The target is an AraC family regulatory protein from Enterobacteriaceae: MFRPLMVRLCAGTDNGHGETGPENPFLTFALVSAFCEQDIFFPFLKTCLKQSMADQVATVINRNVSENWTIHRVASELYVSVSLLKKKLKEENTSYTRILLECRMKKASELIVMQEGAVKKVAYQCGYSSVPYFISQFRKYYGYTPSRCRPDGNLF

The starting design was a 67-residue minibinder: PSKEEKFEEIMSVKAEMNRIVEESGGEPSEESRSKFRYNLNKLMALLEKLSEEEMEEYFEMQRARAQ

Backbone model:
Amino acid sequence: MFRPLMVRLCAGTDNGHGETGPENPFLTFALVSAFCEQDIFFPFLKTCLKQSMADQVATVINRNVSENWTIHRVASELYVSVSLLKKKLKEENTSYTRILLECRMKKASELIVMQEGAVKKVAYQCGYSSVPYFISQFRKYYGYTPSRCRPDGNLF
Amino acid sequence: PSKEEKFEEIMSVKAEMNRIVEESGGEPSEESRSKFRYNLNKLMALLEKLSEEEMEEYFEMQRARAQ
Repeated sequence: MFRPLMVRLCAGTDNGHGETGPENPFLTFALVSAFCEQDIFFPFLKTCLKQSMADQVATVINRNVSENWTIHRVASELYVSVSLLKKKLKEENTSYTRILLECRMKKASELIVMQEGAVKKVAYQCGYSSVPYFISQFRKYYGYTPSRCRPDGNLF
Repeated sequence: PSKEEKFEEIMSVKAEMNRIVEESGGEPSEESRSKFRYNLNKLMALLEKLSEEEMEEYFEMQRARAQ
């Protein structure tokens, strides 16, 4: 008698407000609960269903911002296709490139405030192989260069 | 992949998800949450590949094993 549950999950929700199939949070919750049968995993499931795709991508990148995080690597870490990842990010009014930039720029700002020394070191720690490119991207993102972020040692 | 291979992979993912929850207790770490997310996405992808007939067979098999 659980076949009708799968049909309902795949058929979508009333009014079409939710997305059809496994992407519907409530139907996904019901499906996973039927398979796993343990109430104690409820907090895990609620957390997962509340995460946007952008949040999931950022979480992966933030494990080590300096890594060469291609969209294919991140999609693999999330066990989703690149096409689904792109579709979801577009629906969330963002892009992989924007999220990667945001993660790297946030890390860069933190490192610059906390570090005495070379902008070059910060660039590499944020995954940039070109210091001039890093400075250009930082300035585009923040409106000022890294050397203007903190009191001068070498960086002012 | 055969039906049996699909069922085995689904059971493996389900077991891993249960293990993550049991090991974490009431306060999951960020690492445990990430592993759970990976397996949840994998489980959903595997289930989407089952036909209605295969899905019914999987549930009947699980019912027979549980009780």

The site was largely helical. On the target, I40, F41, F44, L45 and C48 formed a hydrophobic patch, with polar Q56 and the E77–Y79 stretch nearby. The binder's second helix supplied much of the contact, laying F36 on the patch and Y38 against target E77 and Y79. All structures and binding effects described here were computed, and none was measured.

Here is what the first candidate, K14→F + F36→M, did to the binder: it lowered predicted affinity. Binder K14 had touched target F35 and C36 and hydrogen-bonded to the F35 backbone, while F36 had rested on target F41, F44, L45 and C48. The variant had no reliable pose. Losing either the hydrogen bond or the broad aromatic face could have been responsible. The starting design remained the reference, the best design so far.

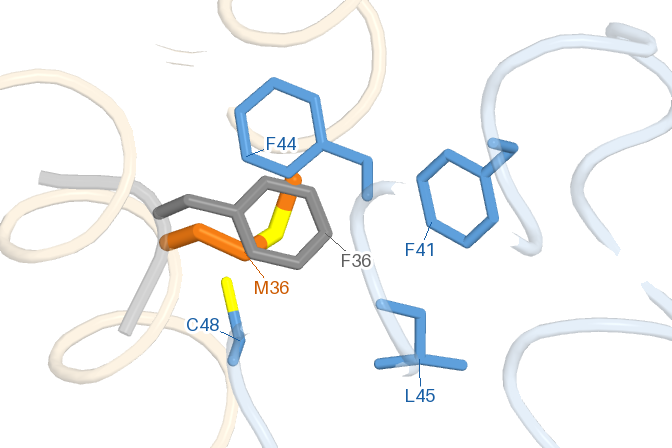
F36→M beside target F41, F44, L45 and C48, with the old side chain gray, the new one orange and target residues blue. Throughout, dashed lines are the polar contacts of just the one model drawn; a bond that most other predictions lack is treated as absent in the text.

R37→M + R63→N left modelled binding about unchanged and was not kept. Binder R37 had lain against target C48 and Q56, hydrogen-bonding to Q56 and the C48 backbone. Methionine kept the packing without those bonds, and binder position 63 only grazed target F2 either way. A new hydrogen bond from binder S34 to the target's R63 may have offset the losses.

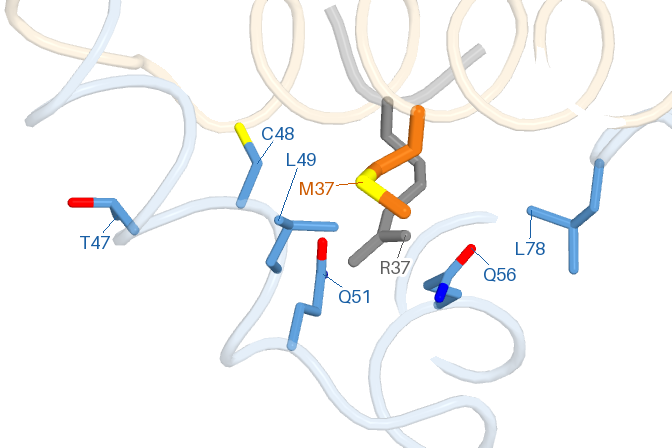
R37→M near target C48, Q51 and Q56.

Relative to the reference, R37→F seemed to disfavor complex formation in the model and was dropped. A rigid ring cannot supply arginine's hydrogen bonds to target C48 and Q56, but with no dependable pose, its fit could not be judged.

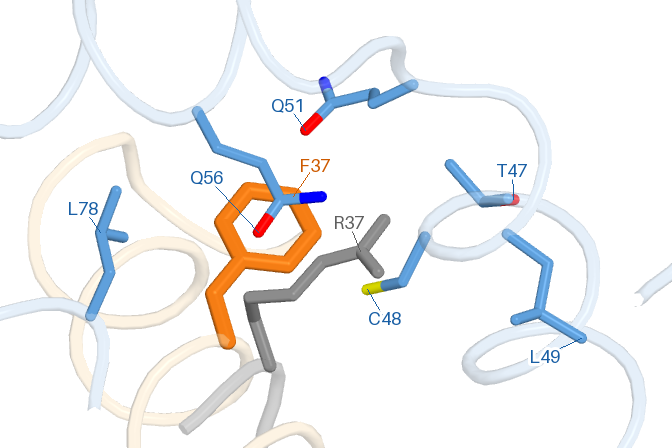
R37→F near target C48, Q56 and L78.

All told, the R37→K variant was predicted to bind more weakly, and it too was dropped without a trustworthy pose. Lysine preserved the charge, so positive charge alone was apparently not what this position needed.

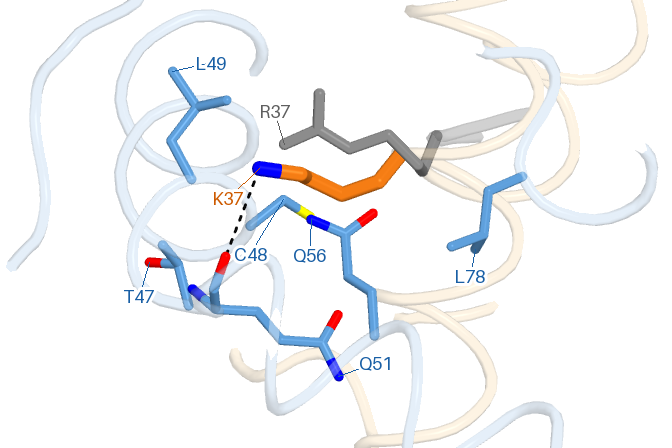
R37→K near target C48, L49 and Q56.

The R33→L mutation raised predicted affinity and became the reference. Arginine had only brushed target F44 and T47, whereas leucine settled against both. A compact nonpolar side chain probably suited this edge of the patch, even though binder S24 lost contact with F44.

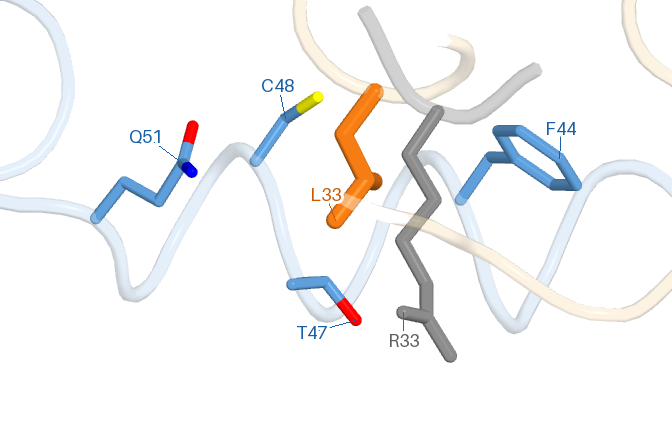
R33→L beside target F44 and T47.

Y38→K + E52→P left computed binding much as it was, and the reference stood. Like tyrosine, lysine lay along target E77 and Y79, where its long chain and positive charge could suit an acidic and an aromatic neighbor. Binder position 52 had no lasting target contact before or after.

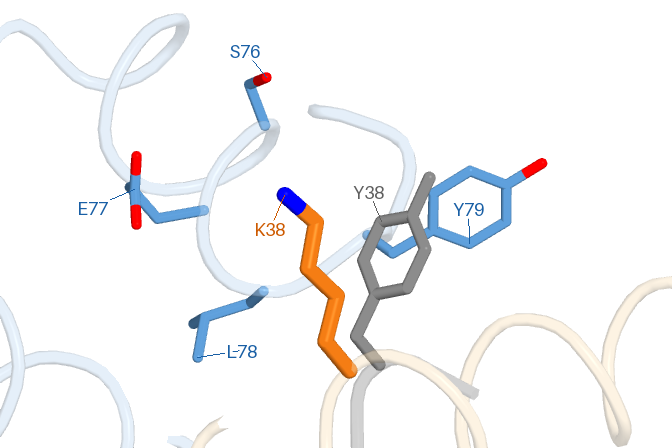
Y38→K beside target E77, L78 and Y79.

N18→A appeared to favor complex formation in the model and joined R33→L in the reference. Both side chains touched target F41, so the contacts did not explain the gain. Removing a polar amide from beside an aromatic ring may have made that surface easier to bury.

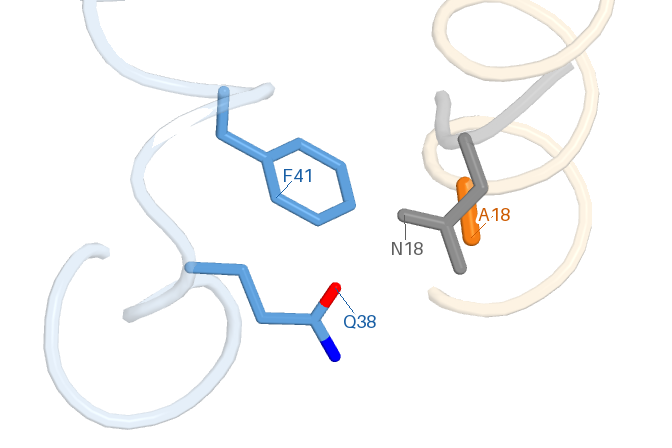
N18→A near target Q38 and F41.

The L33→P variant was predicted to bind far more weakly and was discarded. Proline kept contact with target T47 but lost F44. It also lacks the backbone NH that a helix uses for hydrogen bonding, so it may have distorted the binder's main contact helix.

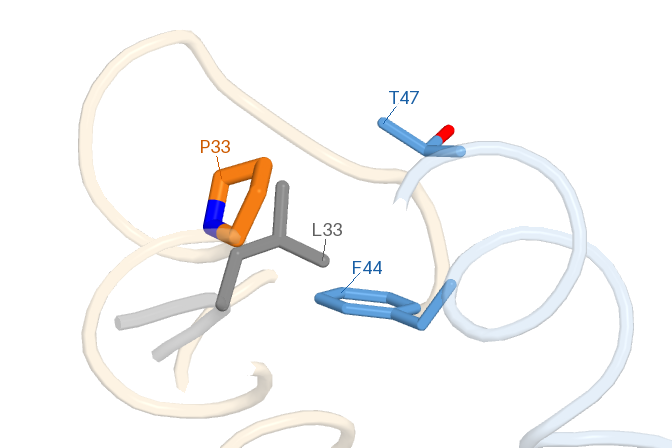
L33→P beside target F44 and T47.

With Y58→F, predicted affinity stayed about level, and the mutation was not adopted. Tyrosine had rested on target F35, but phenylalanine found no steady partner. The pose shifted and binder M17 and L43 met F35 instead, suggesting an exchange of roughly equivalent contacts.

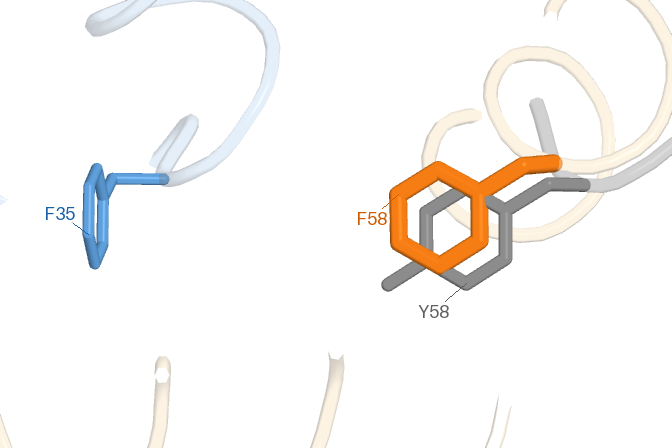
Y58→F near target F35.

P28→Q strengthened modelled binding and was carried forward. In the binder's loop, proline had leaned on target P43 and F44. Glutamine kept the F44 contact and added hydrogen bonds to T47 and the P43 backbone, plausibly anchoring the loop at the rim of the patch. Binder E30 also reached target N62 and R63, and binder S34 reached V60, while binder F59 left target F35.

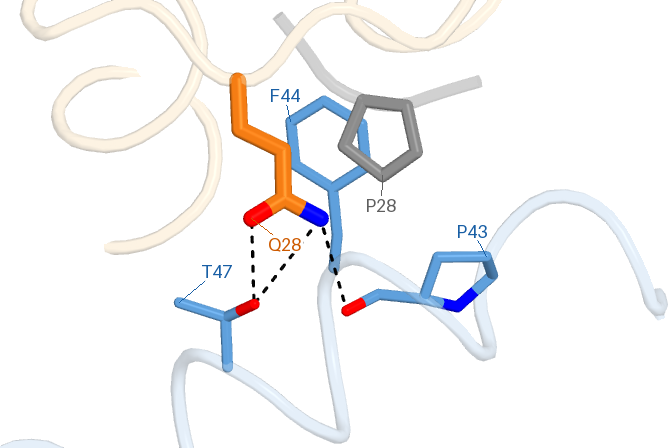
P28→Q beside target P43, F44 and T47.

Taken alone, E52→P seemed to leave predicted complex formation unaffected and was not retained. In this reference the glutamate touched target V7. Proline gave up that contact, which apparently contributed little.

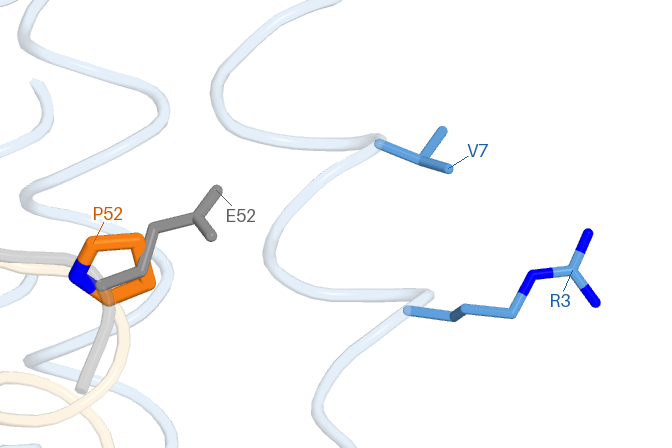
E52→P near target R3 and V7.

Overall, the K14→M + R37→F variant was predicted to bind more strongly, and it became the reference. Binder K14 had by now been barely reaching target F41, whereas methionine lay against target F29. F37 gave up arginine's hydrogen bonds but spread across target C48, Q51, Q56 and T59. The pose shifted, and binder A18 lost target F41 while L33 lost T47. R37→F alone had hurt the starting design, so its effect seemed to depend on context, whether K14→M, the mutations already adopted, or both. Neither member of the pair could be credited alone.

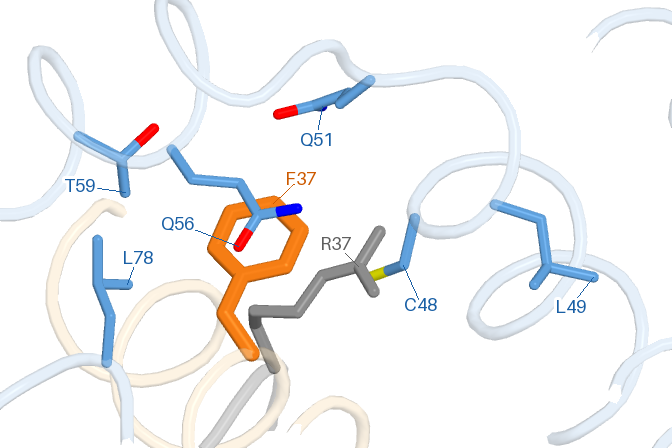
R37→F among target C48, Q51, Q56 and T59.

L33→W sharply lowered predicted affinity and was rejected. Tryptophan touched target T47 and C48 as well as leucine's partner F44, but the pose moved, and binder Q28 lost its hold on F44 and T47, including the hydrogen bond. The large ring probably crowded out a more useful interaction.

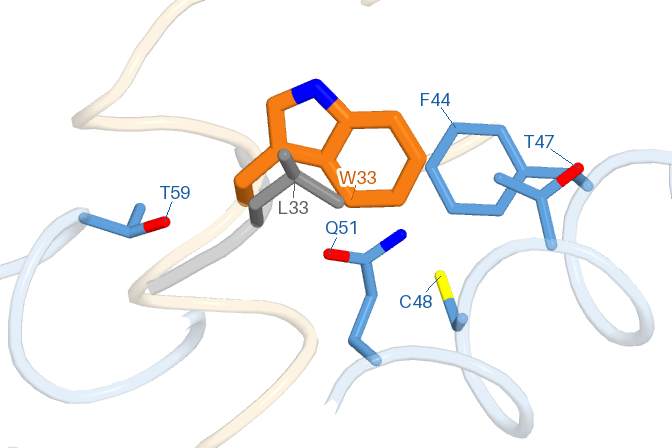
L33→W beside target F44, T47 and C48.

E27→D + Y38→E greatly weakened computed binding, so the reference stood. Binder E27 had scarcely touched target F44, while Y38 had covered target E77, L78 and Y79. No reliable pose emerged. Placing a negative charge beside E77 was a plausible cause, although the two mutations were not separated.

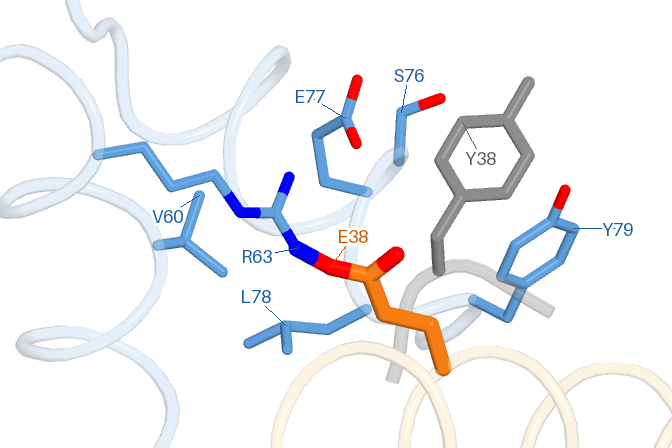
Y38→E near target E77, L78 and Y79.

Against the reference, E56→V appeared to make little difference to modelled complex formation and was not kept. The binder's E56 had initially formed a salt bridge with target R3, but by now it had no steady partner. Valine found none either, although the pose shifted.

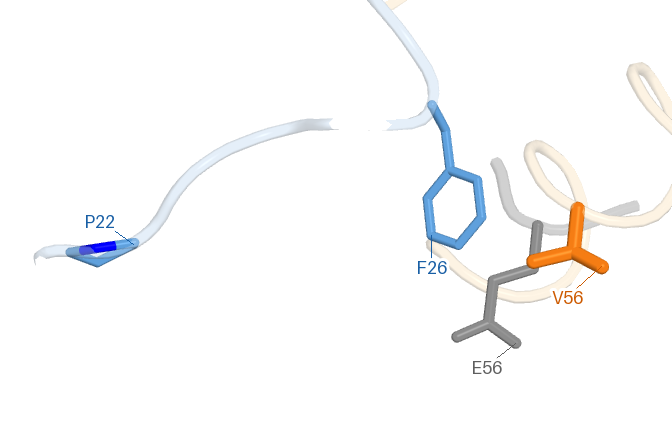
E56→V near target P22 and F26.

On balance, the Q28→I variant was expected to bind more weakly, and glutamine stayed. Isoleucine still touched target F44 but lost both the packing and the hydrogen bond with T47. Like proline, it has no polar side-chain group, supporting the inference that this position benefited from hydrogen bonding.

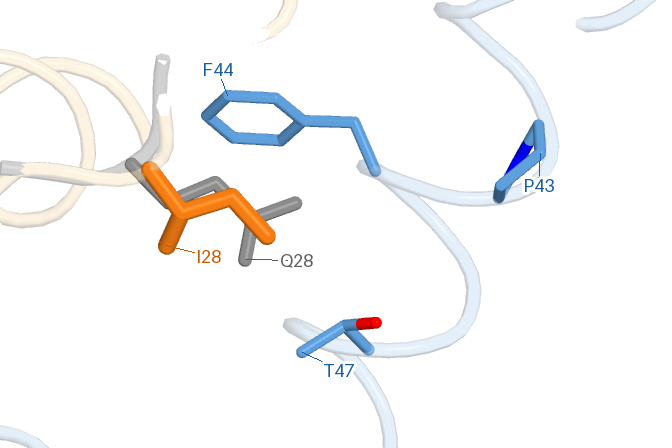
Q28→I beside target P43, F44 and T47.

V21→M + Y38→V lowered predicted affinity steeply and was set aside. Binder V21 had nestled against target I40, F41 and F44, and Y38 against target E77–Y79. The variant had no dependable pose. Methionine may have been too long for the first site, or valine too short for the second and poorly suited to a helix.

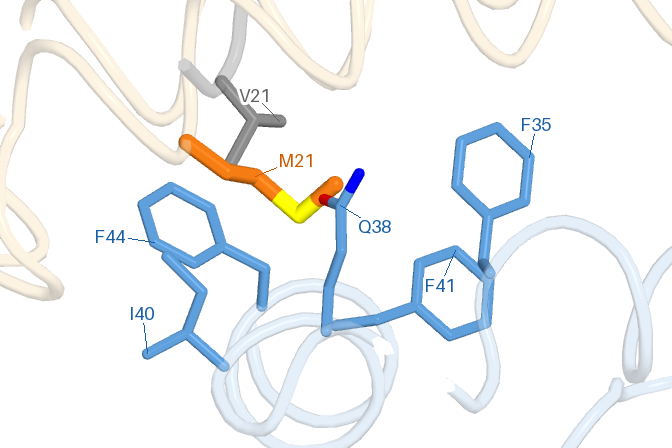
V21→M near target I40, F41 and F44.

The best design overall carried K14→M + N18→A + P28→Q + R33→L + R37→F. It had a confidently modelled interface and was predicted to bind far better than the start: PSKEEKFEEIMSVMAEMARIVEESGGEQSEESLSKFFYNLNKLMALLEKLSEEEMEEYFEMQRARAQ

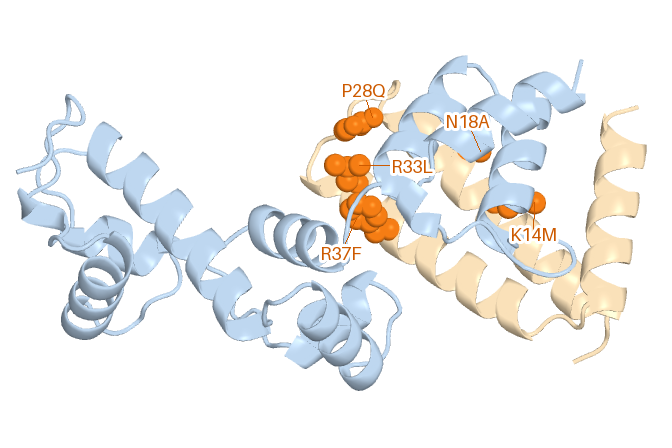
The final complex, with the target pale blue, the binder pale orange and the side chains that differ from the start as orange spheres.

For this target, the predictions favor a nonpolar core over the patch around its F41 and F44, supplied by binder V21, F36 and L33. Position 33 did best with a medium-sized, helix-friendly side chain, while V21 and F36 were only ever changed in pairs. At the rim, the predictions favor alanine over asparagine at binder position 18, and a glutamine at 28 that can hydrogen-bond to target T47.

Binder F37 against target C48 and Q56 was favored in the later design, together with M14 against target F29. Binder position 38 appeared to need a long or aromatic side chain along target E77–Y79, with tyrosine retained and lysine tolerated. Polar contacts completed the modelled interface, from binder N41 to target Q56 and the L78 backbone, and from binder E31 and S34 to target R63. The substitutions tried at binder positions 52, 56 and 58 mattered little.

The predictions argue against proline or tryptophan at binder position 33, a nonpolar residue at 28 and lysine at 37. Less certainly, since these came in pairs, they also argue against an acidic or short branched residue at 38.